Client: Which surface of the target does this antibody Fv cover?

Consultant: A helical face of the gammaproteobacterial large ribosomal subunit protein uL29, where hydrophobic and aromatic side chains lie among charged ones. Every structure and binding verdict here comes from computation, not measurement.

Client: The target sequence is: MLAKEIREKSVKELITLLDETSIEYFKLKMQLTTGQLPTHRQVRESRKNIALIKTIINEKRLADGTE

The starting Fv is: VH: QVQLVQSGSELKKPGASVRISCKASGYTYDDDLMNWVRQAPGQGLEWMGWILIFVEVSTYAQAFTGRFVFSLDTSVNTAYLQINSLEAGDTAVYYCARYSFSPHGRWEYWGQGTLVTVSS VL: QSALTQPPSASGSPGQSVTISCTGTSSDIGGFNYVSWYQQHPGSAPKLIIYEVSKRPSGVPDRFSGSKSGNTASLTVSGLQAEDEADYYCSSVDTKMRFVFGGGTKLTVL

Backbone model:
Amino acid sequence: MLAKEIREKSVKELITLLDETSIEYFKLKMQLTTGQLPTHRQVRESRKNIALIKTIINEKRLADGTE
Amino acid sequence: QVQLVQSGSELKKPGASVRISCKASGYTYDDDLMNWVRQAPGQGLEWMGWILIFVEVSTYAQAFTGRFVFSLDTSVNTAYLQINSLEAGDTAVYYCARYSFSPHGRWEYWGQGTLVTVSS
Amino acid sequence: QSALTQPPSASGSPGQSVTISCTGTSSDIGGFNYVSWYQQHPGSAPKLIIYEVSKRPSGVPDRFSGSKSGNTASLTVSGLQAEDEADYYCSSVDTKMRFVFGGGTKLTVL
Repeated sequence: MLAKEIREKSVKELITLLDETSIEYFKLKMQLTTGQLPTHRQVRESRKNIALIKTIINEKRLADGTE
Repeated sequence: QVQLVQSGSELKKPGASVRISCKASGYTYDDDLMNWVRQAPGQGLEWMGWILIFVEVSTYAQAFTGRFVFSLDTSVNTAYLQINSLEAGDTAVYYCARYSFSPHGRWEYWGQGTLVTVSS
Repeated sequence: QSALTQPPSASGSPGQSVTISCTGTSSDIGGFNYVSWYQQHPGSAPKLIIYEVSKRPSGVPDRFSGSKSGNTASLTVSGLQAEDEADYYCSSVDTKMRFVFGGGTKLTVL
């Protein structure tokens, strides 16, 4: 998911997306350990998306506080 | 070998707060999750939620939204459970349980438990 | 009210086998191969004895075995010994990757 797409969402939408993406990350980790077919790349990309969403939430909160 | 050591038992009055610590040793992976589990006296195990360690993102069971807060201090490999506005019904043993995943298995480690007693 | 149903008690004599059931739904036990079983002695933390339905962690005797069929998981303890007297809990994940526990079964060795 691109940073531009994430930045277009409200803080409320991003909190929901963060929860959903975190649940998906755990599901991918579980599938990887049970021999199901997510790749290590899929797990890494999911982890990266979680970190990016959290960063952008913080950016938006700071921007709202400075206006 | 991973070991989870929890803080000692607590005696609190209703309305107070408590913070339980859960320190991990012998391990450094950041892709694990930490579960918190409650067991009231004479009762079964109750899942409270989990926290993803690498980003400090929490998921709570519905009964534990509000007064219960998970947090981390990764610089000292410690997870925390804070319980605010304590009630008599919060009297229980609280466990941390760390789940680690590998290609060939699941590593699971439990803390020894922390008794919180809420009494007037 | 746990999401998973276990009998509240079970019993057997030394050397016998006992099976403990754990019934859920298609959204947890039926939908995932992620059933775990825990043993808990009085005053102690739970100990994982079965994971991923039927796998044993290192150090768990092979007289503990797990299985599932449809929405019901089973733990079988064969060759019962006095130290097997404990509370036993099943767990699974649901479609939201939340953990759910059974209500527990007190196993008595007669």

Consultant: Numbering is sequential along each chain. H: and L: mark the binder's heavy and light chains, and unprefixed residues are the target's. The starting Fv is our first reference.

Client: What happens with H:p.Thr59Ile and H:p.Gly105Leu?

Consultant: Predicted binding is improved, so this variant becomes the reference. In CDR-H2, H:Thr59 has no lasting contact, whereas isoleucine reaches Asp19 and Ile23. H:Leu105 finds no steady partner here, where glycine grazed Thr33. Hydrophobic contact with Ile23 plausibly helps, though the swaps are not separated.

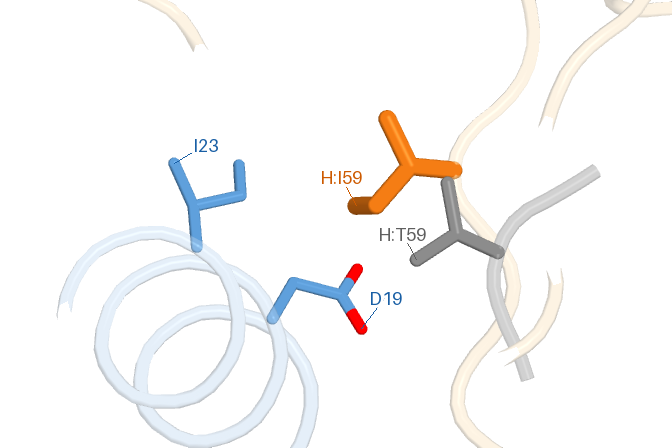
H:p.Thr59Ile beside Asp19 and Ile23, with the old side chain gray, the new one orange and target residues blue. The close-ups each come from a single predicted structure, whose polar contacts are dashed; the text goes by what most predictions agree on, which may be fewer bonds.

Client: And H:p.Phe54Tyr with H:p.Val55Tyr?

Consultant: Predicted binding is about unchanged, and the reference stays. H:Tyr54 loses phenylalanine's contacts with Tyr25, Arg47 and Ile50, but H:Tyr55 lies against the last two and has a backbone hydrogen bond to Lys54. One ring may be covering for the other.

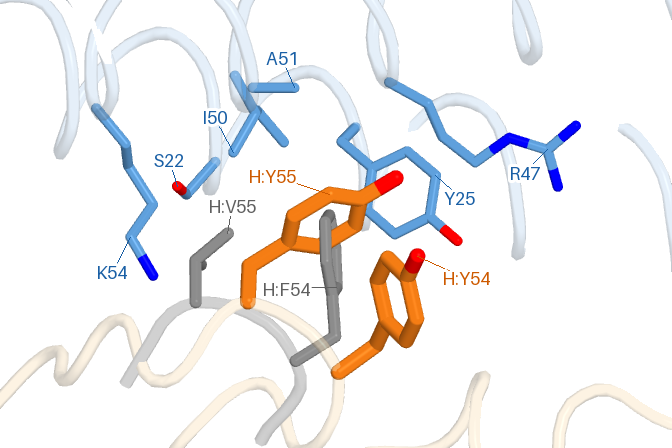
H:p.Phe54Tyr and H:p.Val55Tyr near Tyr25, Arg47, Ile50 and Lys54.

Client: What about H:p.Val57Pro with L:p.Phe32Leu?

Consultant: The pair comes out behind in the prediction. Proline keeps Leu18 and Ser22 and trades Asp19 for Ile50, while H:Phe54 loses Ile50. In CDR-L1, leucine gives up the ring's contact with Met30. Proline may distort CDR-H2, but either swap could be responsible.

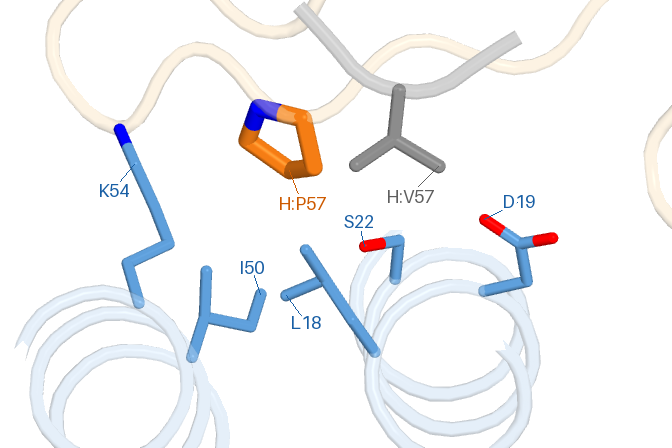
H:p.Val57Pro with Leu18, Asp19, Ser22 and Ile50.

Client: How do H:p.Val55Glu and H:p.Phe101Asn fare?

Consultant: This variant is predicted to bind worse. Glutamate forms a salt bridge with Lys54 but drops valine's contact with Ile50. In CDR-H3, asparagine stays by Phe26 and Lys29, exchanging Thr33 for Met30. The new ion pair probably cannot repay the lost hydrophobic surface, and H:Asp30 also loses its bridge to Arg47.

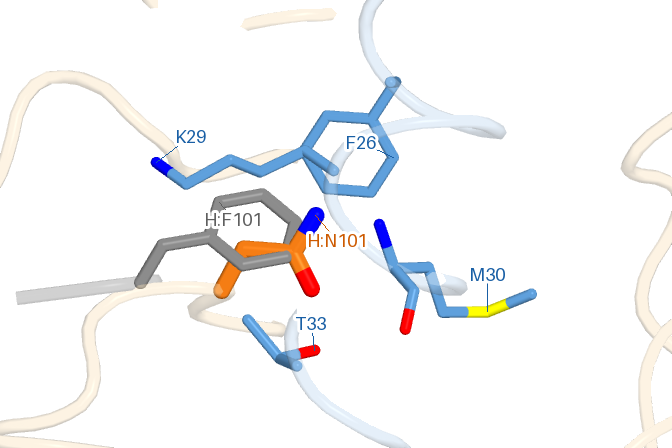
H:p.Phe101Asn among Phe26, Lys29, Met30 and Thr33.

Client: Next, H:p.Val57Trp with L:p.Phe32Tyr?

Consultant: These come out ahead in the prediction and are carried forward. Valine touched Leu18, Asp19 and Ser22; tryptophan spans Ile15, Leu18 and Lys54 and hydrogen-bonds to Asp19. L:Tyr32 lets go of Met30, so the indole, a broad ring with a hydrogen-bond donor, is the likelier source of the gain.

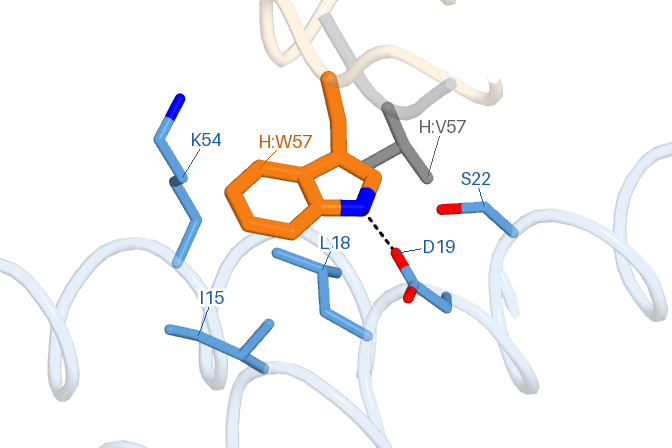
H:p.Val57Trp with Ile15, Leu18, Asp19 and Lys54.

Client: What do H:p.Val55Pro and H:p.Phe101Glu do?

Consultant: Predicted binding is sharply reduced. Proline touches Arg47, Ile50 and Ala51, but valine's backbone hydrogen bond to Lys54 is gone, and H:Phe54 leaves Tyr25 and Ile50. Glutamate holds none of the ring's contacts with Phe26, Lys29 and Met30. A charge probably suits that largely nonpolar patch poorly.

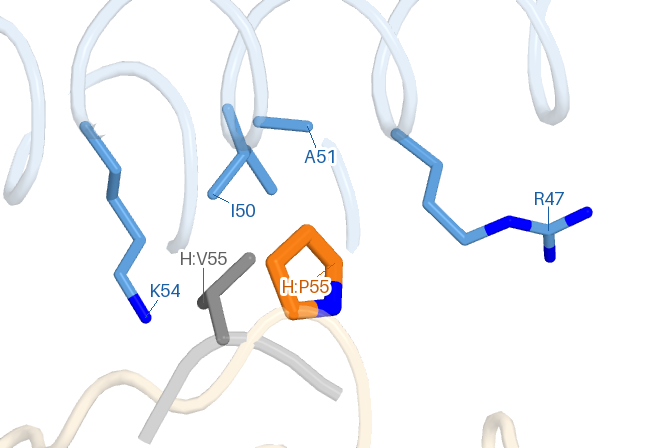
H:p.Val55Pro near Arg47, Ile50, Ala51 and Lys54.

Client: And H:p.Leu33Gln plus H:p.Val55Ala?

Consultant: The prediction puts them about level with the reference, which stays. Glutamine meets Phe26 as leucine did, and alanine loses Ile50 but keeps the backbone bond to Lys54. In CDR-H1, H:Asp32 engages Tyr25 and Lys29 as its neighbours' salt bridges disappear, perhaps evening things out.

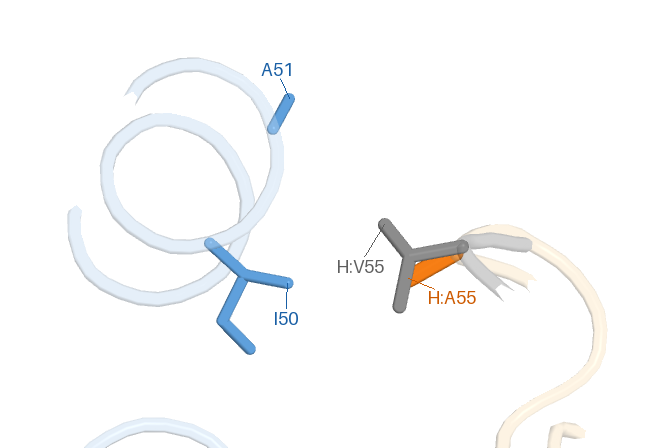
H:p.Val55Ala beside Ile50 and Ala51.

Client: What of H:p.Leu33Phe with H:p.Ser58Pro?

Consultant: This variant is predicted to bind better and becomes the reference. Leucine reached only Phe26, while phenylalanine also meets Tyr25, plausibly a good aromatic fit. Proline, like serine, only brushes Asp19, though it might stiffen the loop. Elsewhere, H:Trp50 gains Ile23, H:Leu52 gains Ile50 and H:Phe101 gains Thr33.

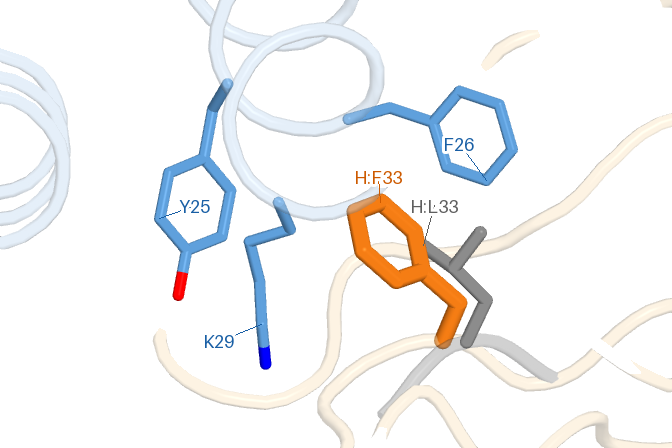
H:p.Leu33Phe next to Tyr25, Phe26 and Lys29.

Client: How about H:p.Asp30Glu and H:p.Phe54Lys?

Consultant: They fall far behind in the prediction. Neither acid at H:30 holds the target steadily. Lysine abandons phenylalanine's contacts with Tyr25 and Ile50 and puts a positive charge beside Arg47, so repulsion and lost packing are the likely costs.

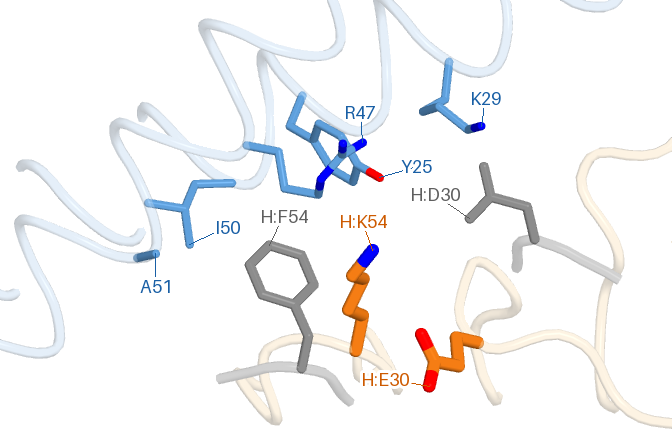
H:p.Asp30Glu and H:p.Phe54Lys with Tyr25, Lys29, Arg47 and Ile50.

Client: And H:p.Val55Gln with H:p.Ile59Leu?

Consultant: Predicted binding is reduced. Glutamine keeps Ile50 and the backbone bond, but trades valine's packing against Lys54 for Ala51. Leucine keeps Ile23 and loses Asp19. H:Arg106 even gains a hydrogen bond to the Thr33 backbone, so the contacts do not clearly explain the drop.

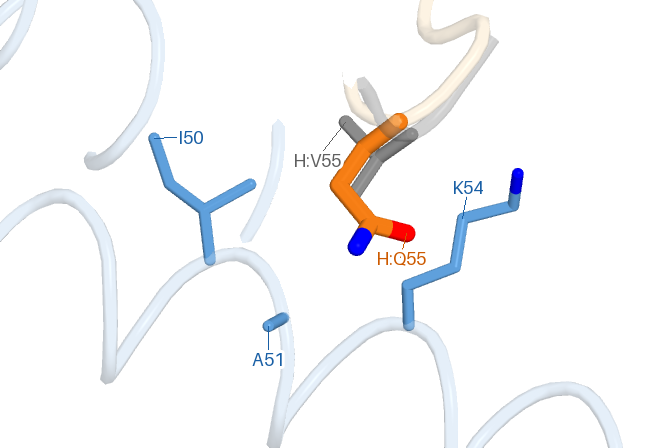
H:p.Val55Gln by Ile50, Ala51 and Lys54.

Client: What follows from H:p.Asp30Gln and H:p.Trp50Met?

Consultant: The variant is predicted to bind worse. Position H:30 still has no stable partner. Methionine touches Phe26 instead of tryptophan's Ser22 and Ile23, and H:Ile59 loses Asp19. A flexible chain probably covers this stretch of helix less well than a flat ring.

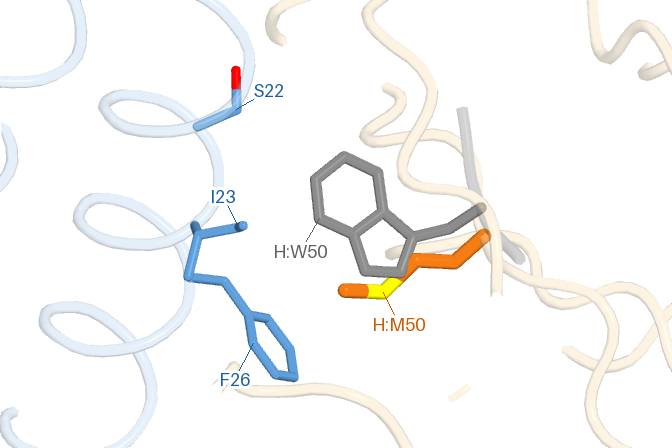
H:p.Trp50Met with Ser22, Ile23 and Phe26.

Client: What about H:p.Phe54Asp with H:p.Phe101Tyr?

Consultant: Here predicted binding is greatly reduced. Aspartate hydrogen-bonds to Tyr25 and forms a salt bridge with Arg47, yet Ile50 loses both this position and H:Leu52. Tyrosine keeps the old ring's contacts except Thr33. Taken with the lysine variant, this suggests that H:54 tolerates neither charge, although H:Tyr101 may share the blame.

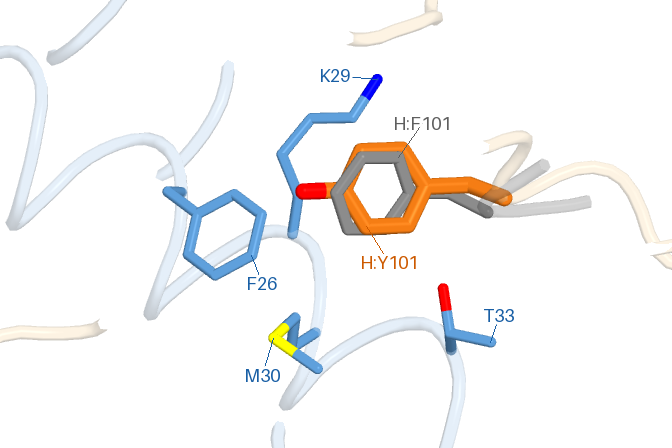
H:p.Phe101Tyr among Phe26, Lys29, Met30 and Thr33.

Client: And H:p.Asp30Ala with H:p.Ile59Tyr?

Consultant: Predicted binding hardly moves, so the reference is kept. Alanine skims Lys29, where aspartate had no firm contact. Tyrosine holds Ile23 but loses Asp19, just as leucine did, so losing Asp19 need not be costly in itself.

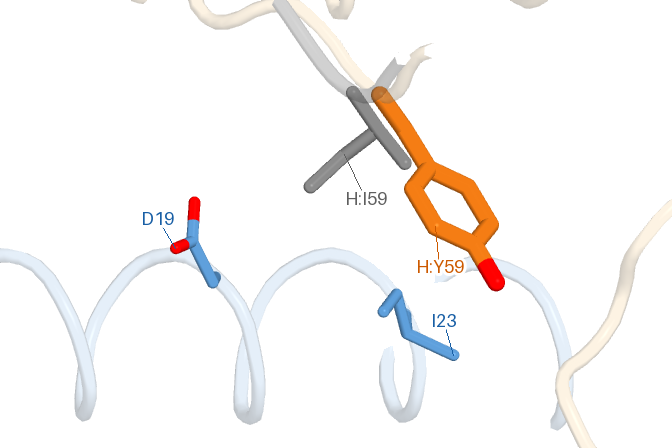
H:p.Ile59Tyr beside Asp19 and Ile23.

Client: How do H:p.Phe101Leu and L:p.Met97Ile compare?

Consultant: They come out behind in the prediction. Leucine keeps Phe26 and Lys29, with a backbone hydrogen bond to Thr33, and isoleucine in CDR-L3 keeps Ile23, Phe26 and Lys27. Both lose Met30, perhaps for lack of reach, and L:Tyr32 picking it up apparently does not compensate.

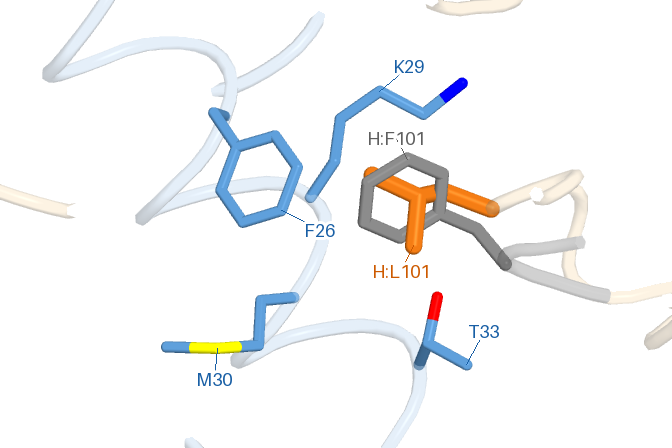
H:p.Phe101Leu with Phe26, Lys29, Met30 and Thr33.

Client: And H:p.Leu52Asn with H:p.Glu56Tyr?

Consultant: This variant is predicted to bind much worse. Leucine rested against Tyr25 and Ile50; asparagine merely grazes Tyr25, and H:Phe54 loses both. Tyrosine at H:56, like glutamate, hardly meets Lys54. The polar amide probably disrupts a hydrophobic cluster.

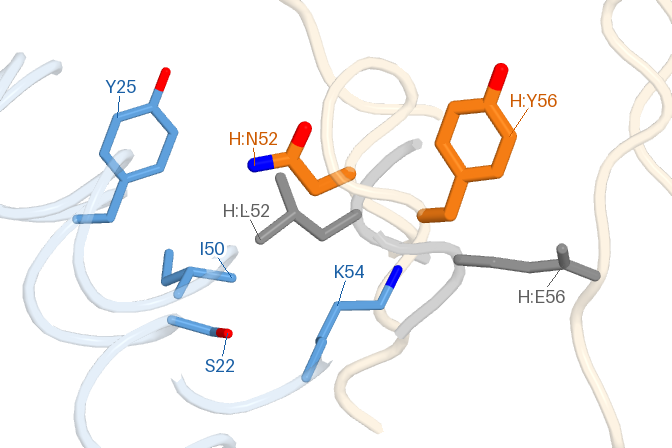
H:p.Leu52Asn and H:p.Glu56Tyr near Tyr25, Ile50 and Lys54.

Client: Which design is best overall?

Consultant: The current reference, which is predicted to bind far better than the start, with a confidently modelled interface. It carries H:p.Leu33Phe, H:p.Val57Trp, H:p.Ser58Pro, H:p.Thr59Ile, H:p.Gly105Leu and L:p.Phe32Tyr.

Its sequence is: VH: QVQLVQSGSELKKPGASVRISCKASGYTYDDDFMNWVRQAPGQGLEWMGWILIFVEWPIYAQAFTGRFVFSLDTSVNTAYLQINSLEAGDTAVYYCARYSFSPHLRWEYWGQGTLVTVSS VL: QSALTQPPSASGSPGQSVTISCTGTSSDIGGYNYVSWYQQHPGSAPKLIIYEVSKRPSGVPDRFSGSKSGNTASLTVSGLQAEDEADYYCSSVDTKMRFVFGGGTKLTVL

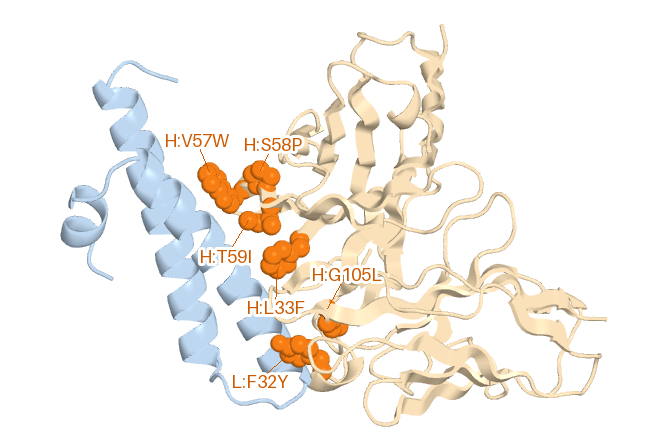
The final complex, with the target pale blue, the binder pale orange and side chains that differ from the start as orange spheres.

Client: So what does this target want from a binder?

Consultant: The predictions favor broad hydrophobic coverage, though paired swaps leave individual credit uncertain. Around Tyr25, Phe26 and Ile50, they favor aromatic rings at H:33 and H:54 and leucine at H:52. Around Phe26 and Met30, they favor phenylalanine at H:101 and methionine at L:97. Along the helix from Ile15 to Ile23, they favor tryptophans at H:50 and H:57, the latter bonding to Asp19, and isoleucine or tyrosine at H:59.

Valine, alanine and tyrosine all appear acceptable at H:55, each with a backbone bond to Lys54, and H:30 seems to matter little. The predictions argue against charges at H:54, small polar or acidic residues at H:52 and H:101, proline at H:55 or H:57, and trading hydrophobic contact for a salt bridge.